The binder covers a mostly β-stranded surface of eukaryotic translation initiation factor 5A-1 from flowering plants (Mesangiospermae), where exposed hydrophobic side chains lie among acidic and polar ones. It is a 93-residue minibinder that starts out touching this surface mainly through its first helix.

Target sequence: MSDEEHQFESKADAGASKTYPQQAGTIRKNGYIVIKNRPCKVVEVSTSKTGKHGHAKCHFVAIDIFTSKKLEEVYVPSSHNCDVPHVNRTDYQLIDISEDGFVSLLTENGNTKDDLKLPTDDSLLTQIKDGFAEGKDLVVSVMSAMGEEQICALKDIGGKN

Starting binder: DDVTDTYRVRLVDPDGRLIAPGRRRVRRRAGPLTAATQRRNVDRATRLARALLRLARAQRPELAARYRDPFAVRVVLRGGDAIATVTPLPPRQ

Backbone model:
Amino acid sequence: MSDEEHQFESKADAGASKTYPQQAGTIRKNGYIVIKNRPCKVVEVSTSKTGKHGHAKCHFVAIDIFTSKKLEEVYVPSSHNCDVPHVNRTDYQLIDISEDGFVSLLTENGNTKDDLKLPTDDSLLTQIKDGFAEGKDLVVSVMSAMGEEQICALKDIGGKN
Amino acid sequence: DDVTDTYRVRLVDPDGRLIAPGRRRVRRRAGPLTAATQRRNVDRATRLARALLRLARAQRPELAARYRDPFAVRVVLRGGDAIATVTPLPPRQ
């Protein structure tokens, strides 16, 4: 009984659902779907009717949004509730790049976020490092889903000084 | 871990008036303040000051109108503060 007084904290808030259910038939190309407990972006979707009266099955081809190396495929009935990840993109101003490859980002609240590394994609990595060395004001986009985060894009906001 | 002092970044106009509320810390390197260390601290404070101005502009239209690109930022380190003077520049032709 007494366990709910002072130690019952906002686990519900901290443990807010990482996914939500959505019927397979409503998921479109460029949408998201969980496959093998990984957040994936749908690159192709097709449906076929099997049997009579339109009992359709969906075929999804998707790719892990963080690793981007392997296509995944899944076949499900169109009425099946798939798990769909909450995918967020947040823009941050790039303040600093440390020698160990971590970045410092300025959040919307004016705090610094220091826990991300430069991305592993060679093109994006080079663009960020070159723009930073040139003194450009840079904004990076950070994608987050299912407890993971990664810098996924670079925006150049122009000002040099 | 190294002992690290911090500077509080203050954004001011050329008359010394605060441009926006709130200050943020920039981490400085520990150890003696050599010329190289001071340049590094000024550079870090300058980047943070520019970022803080852009954040304030995004939240307050009157600042966006007054301090649009291009602008210059000049930082002077004074005690525990990094005084960042923001000067609007003429538009490029």

All structures and all effects on binding described here are estimated by computation, not measured. Each design is built on, and compared with, the best so far, called the current lead. The target residues mentioned are numbered 93 or higher, and lower numbers belong to the binder.

The first design is L48F+R54L, in the helix. Leu48 rests on the target's Ile95, while Arg54 touches Gln93 and Ile157 and forms a salt bridge with Asp137. This binder is predicted to bind more strongly and becomes the current lead. Phe48 spans Ile95, Leu106 and Thr112, Leu54 touches only Asp137, and a shifted pose gives Arg23 and Arg24 new contacts. Broader hydrophobic coverage may help, but neither substitution is tested alone.

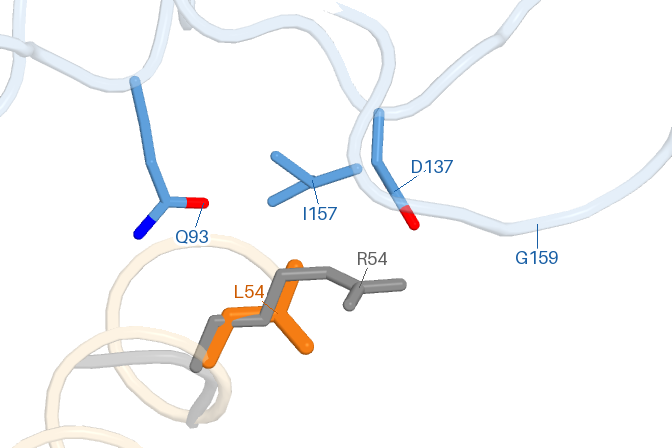
R54L near Gln93, Asp137 and Ile157, with the old side chain gray, the new one orange and target residues blue. These views use one predicted model apiece and draw its polar contacts as dashes; the description keeps to bonds found in a majority of the models.

A51N+L52M alters Ala51, whose backbone hydrogen-bonds to the target's Gln93, and Leu52, which lies against Leu106 and Gly110. The computed consequence is a large loss of binding. No reliable bound arrangement emerges. Crowding at position 51 is plausible, though either substitution could be responsible.

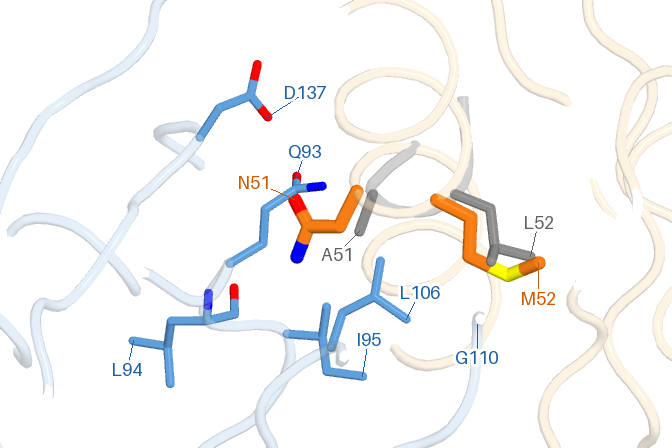
A51N+L52M overlaid on the lead's pose, near Gln93, Leu106 and Gly110.

R50M replaces a helix arginine that pairs with the target's Asp137. In the model, it seems unfavorable to binding. Met50 finds no lasting partner, probably because a neutral side chain cannot reproduce the attraction to a carboxylate.

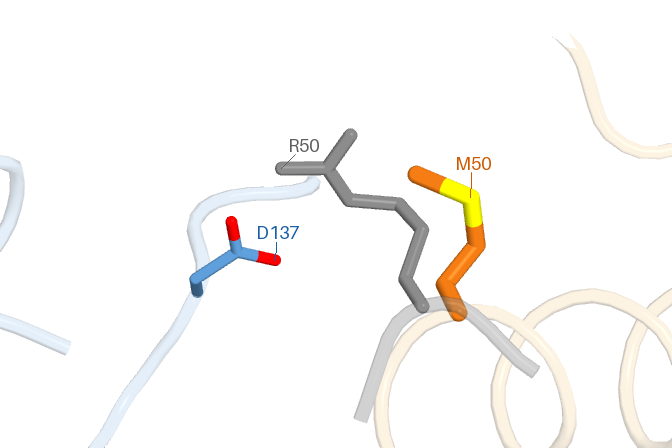
R50M beside the target's Asp137.

One turn earlier, R47V shortens a side chain that leans on the target's Phe132. If it is introduced, binding is expected to stay about the same, so the lead stands. Val47 touches Ile95 instead, apparently trading one nonpolar contact for another.

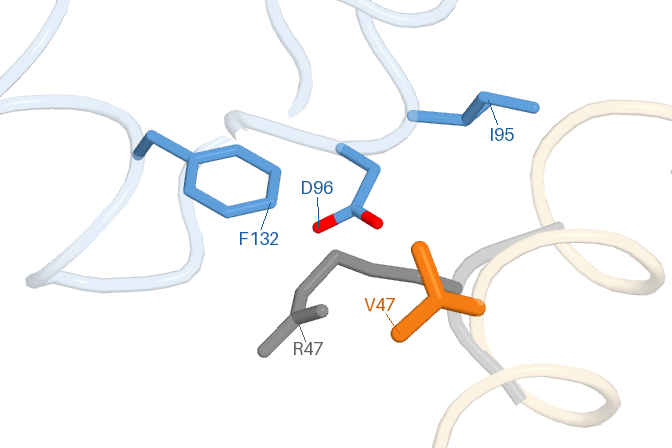
R47V with the target's Ile95, Asp96 and Phe132.

L55H changes the helix leucine lying against the target's Leu106 and Glu108. For this variant, predicted binding is far worse. The binder cannot be placed with confidence, and a rigid, polar ring may be a poor match for Leu106.

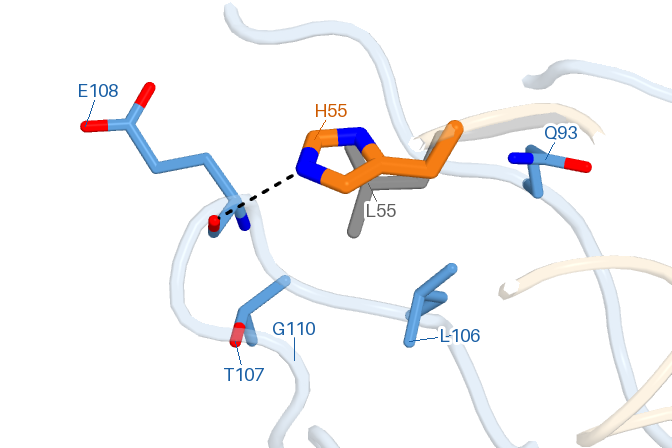
L55H near the target's Gln93, Leu106 and Glu108.

L55E puts an acid at that same contact with Leu106 and Glu108. This binder is computed to bind much more weakly than the current lead. Its pose is also uncertain, but lost hydrophobic packing and repulsion from Glu108 are reasonable suspects.

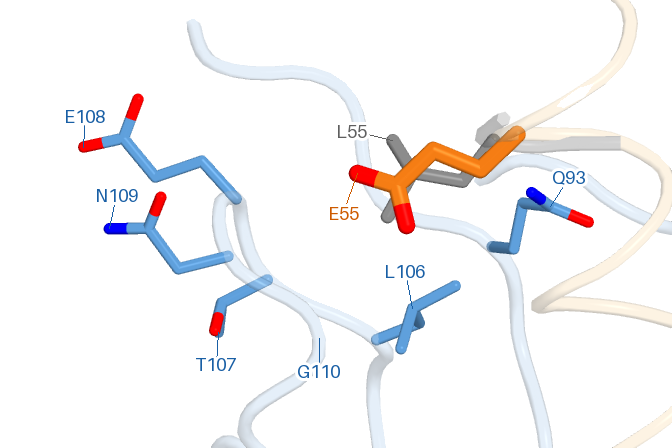
L55E near the target's Leu106, Glu108 and Asn109.

R27K+F48I changes Arg27, which pairs with the target's Asp100 from the binder's second strand, and Phe48, which covers Ile95, Leu106 and Thr112. The predicted effect on complex formation is a large loss. No dependable pose remains. Lysine keeps the charge, which casts suspicion on losing the aromatic ring, but this design cannot separate the two.

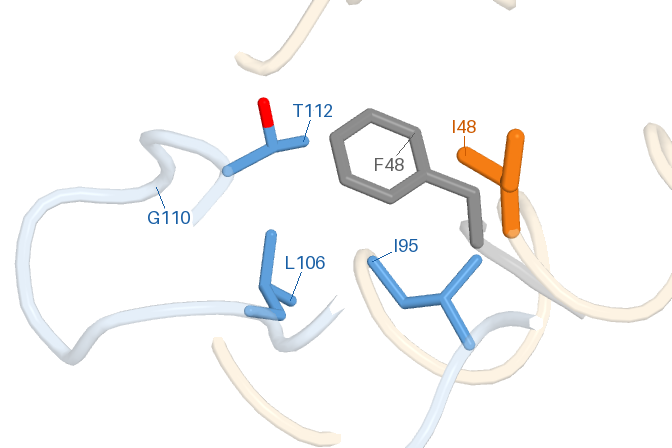
F48I with the target's Ile95, Leu106 and Thr112.

R27G removes the side chain that pairs with Asp100 altogether. Placed in the current lead, it seems inconsequential for modelled binding and is not kept. Gly27 has no steady partner, the pose shifts, and Arg23 and Arg24 lose contacts too. The contacts do not explain why this costs so little.

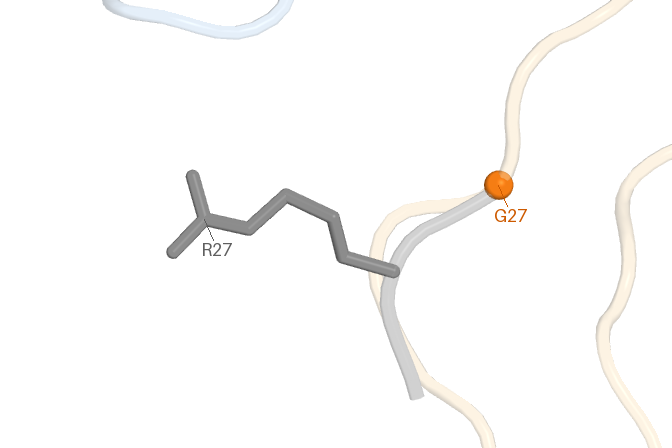
R27G, with the earlier binder overlaid on the new pose and no target residue close enough to draw.

L54Y puts an aromatic ring where the binder's leucine touches Asp137. With this substitution, binding is predicted to stay about level, and the lead is unchanged. Tyr54 adds a hydrogen bond to Asp137 and Arg47 gains contacts, but Arg27 loses its salt bridge, so the changes may cancel.

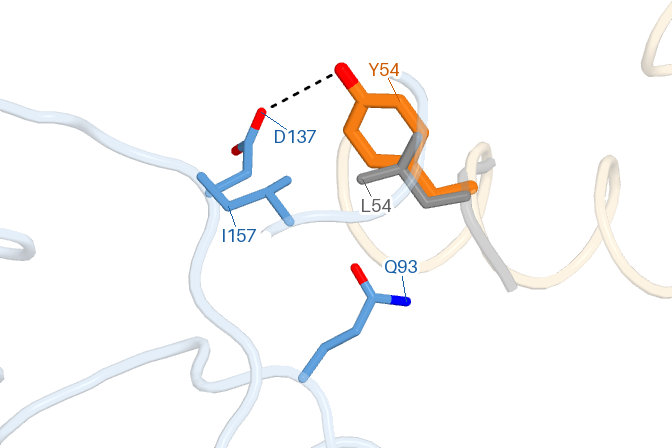
L54Y with the target's Gln93, Asp137 and Ile157.

A51L enlarges the alanine whose backbone bonds to the target's Gln93. For this variant, the computed interface binds far worse. No convincing complex forms, suggesting that the helix runs too close to the target here to fit a leucine.

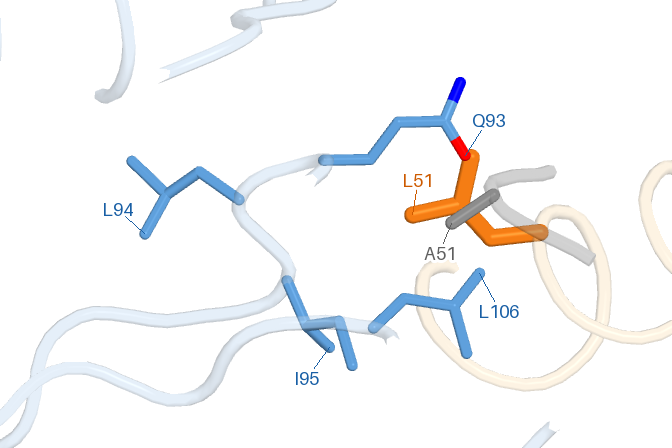
A51L near the target's Gln93, Ile95 and Leu106.

R23Q+L55T alters Arg23, a second-strand residue bonded backbone to backbone with the target's Gly110, and Leu55, on Leu106 and Glu108. This binder is predicted to bind more weakly. Gln23 keeps the backbone bond, whereas Thr55 exchanges its packing for a hydrogen bond to Gln93. The binder's Arg27 and Gln59 also lose polar contacts. Position 55 is the likelier cause, though it is not isolated here.

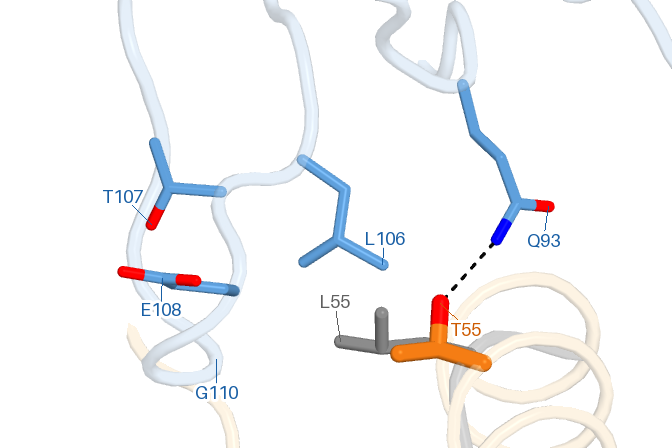
L55T with the target's Gln93, Leu106 and Glu108.

R47M+A51H replaces the arginine on the target's Phe132 and the alanine at Gln93. The modelled result is a steep loss of binding. There is no trustworthy pose to inspect, but bulk at position 51 would fit the earlier results.

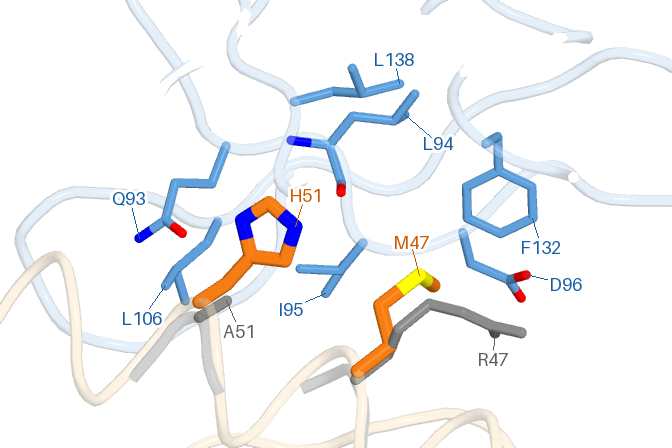
R47M+A51H overlaid on the lead's pose, near Gln93, Ile95 and Phe132.

R50G strips away the side chain that forms a salt bridge with the target's Asp137. It appears to weaken predicted binding. Like methionine, glycine makes no stable contact, which points to the missing charge. Glycine may also loosen the helix.

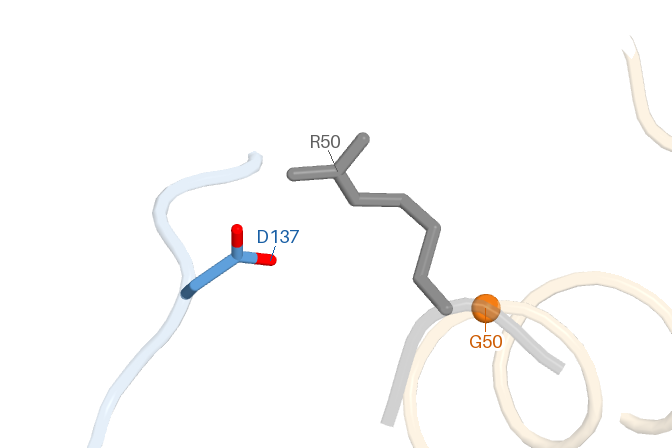
R50G beside the target's Asp137.

A51Y brings a large ring to the spot where the binder's backbone meets Gln93. If it is introduced, binding is expected to weaken sharply. The pose is again unresolved. Aliphatic and aromatic replacements fare alike, so size is probably the obstacle.

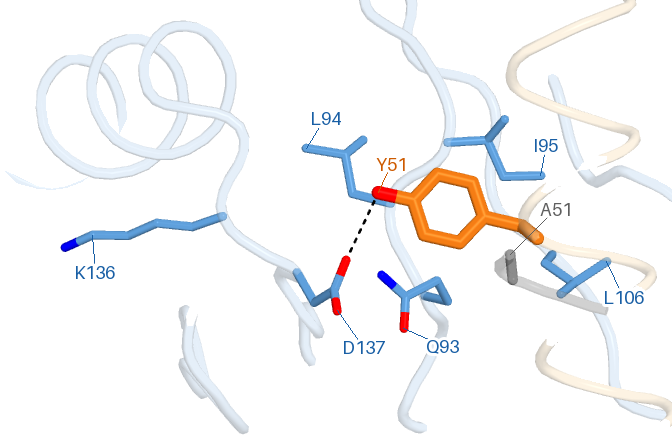
A51Y near the target's Gln93, Ile95 and Asp137.

L54W swaps the leucine touching the target's Asp137 for tryptophan. This variant's interface is computed to bind worse. Trp54 lies on Gln93 and Ile157 instead, and the binder's Leu52 loses contact with Leu106. Since tyrosine is tolerated, the larger indole may be just bulky enough to disturb neighboring packing.

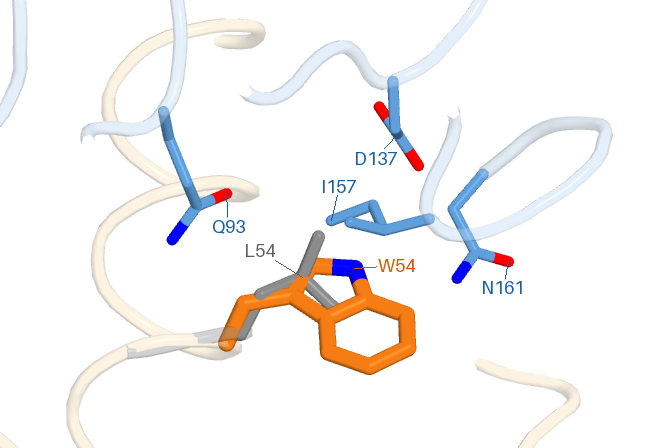
L54W with the target's Gln93, Asp137 and Ile157.

D2F changes an aspartate in the binder's first strand that has no steady contact with the target. This binder is predicted to bind much more strongly and becomes the current lead. Phe2 settles against the loop residues Glu99 and Asp100. Arg25 gains a salt bridge to Asp114 and Arg27 packs against Ser98 and Asp100, while Arg24 lets go of Asp96 and Thr112. The substitution probably both adds packing surface and removes a negative charge near an acidic loop.

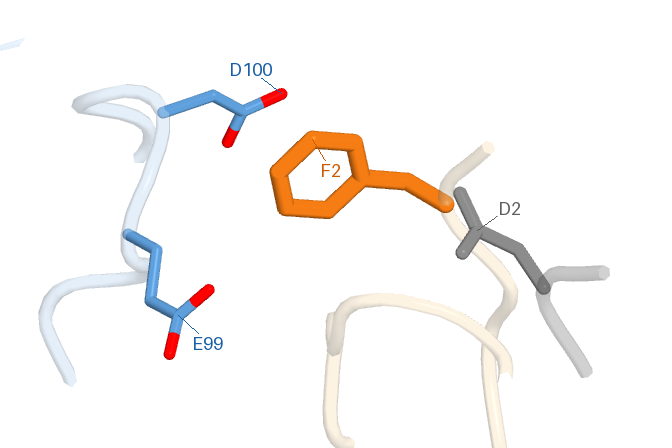
D2F beside the target's Glu99 and Asp100.

R44V replaces a helix arginine that touches the target's Phe132 and Asp96, forming a salt bridge with the latter. The computed consequence is a gain in binding, and this design takes the lead. Val44 still touches Asp96, Arg47 moves its hydrogen bond from the backbone of Lys136 to that of Ile95, and Arg25 packs against Asp114. A shorter side chain may let its neighbors settle better, though the contacts do not clearly explain the gain.

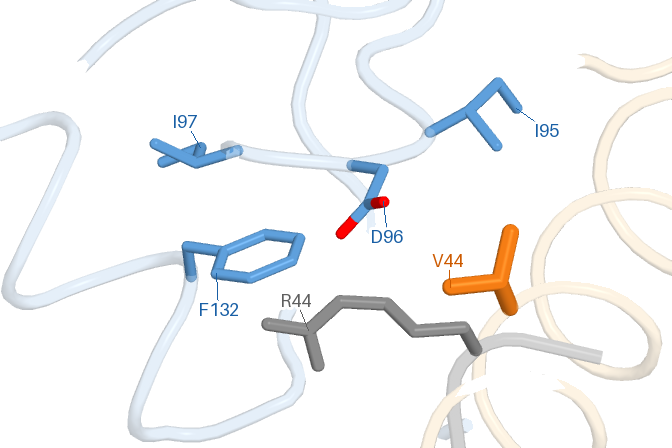
R44V with the target's Ile95, Asp96 and Phe132.

R25N alters a second-strand arginine that hydrogen-bonds to the target's Thr112 and pairs with Asp114. It seems to make little difference to predicted binding and is not carried forward. Asn25 hydrogen-bonds to both residues, which may make up for the lost salt bridge.

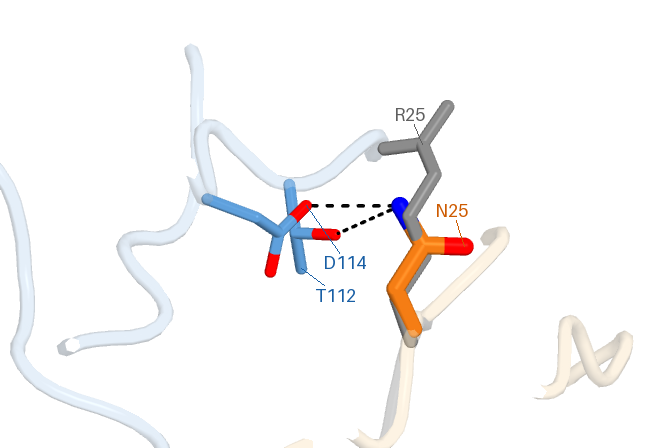
R25N with the target's Thr112 and Asp114.

The best design overall is D2F+R44V+L48F+R54L, predicted to bind far better than the starting binder.

Final sequence: DFVTDTYRVRLVDPDGRLIAPGRRRVRRRAGPLTAATQRRNVDVATRFARALLLLARAQRPELAARYRDPFAVRVVLRGGDAIATVTPLPPRQ

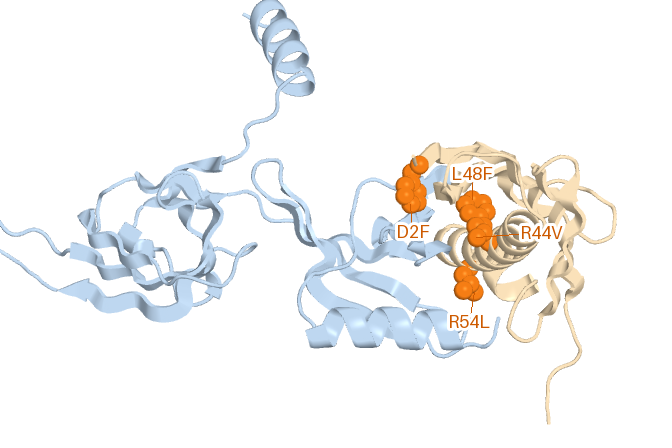
The final complex, with the target pale blue, the binder pale orange and the substituted side chains as orange spheres.

The predictions favor a helix that fits closely over the target's Ile95 and Leu106, with phenylalanine at binder position 48, leucine at 55 and a small alanine at 51, where the backbone meets Gln93. Around this core, they favor arginine at 50 to pair with Asp137, valine over arginine at 44, and phenylalanine over aspartate at 2, beside the acidic loop. The case for Phe48 rests on its contacts and on paired substitutions only.

Other positions are more forgiving in the models: 25 accepts asparagine, 27 glycine, 47 valine, and 54 either leucine or tyrosine. Salt bridges therefore need judging one at a time, even against so acidic a surface. The changes to avoid are a larger side chain at 51, a polar or charged one at 55, loss of the positive charge at 50, and tryptophan at 54.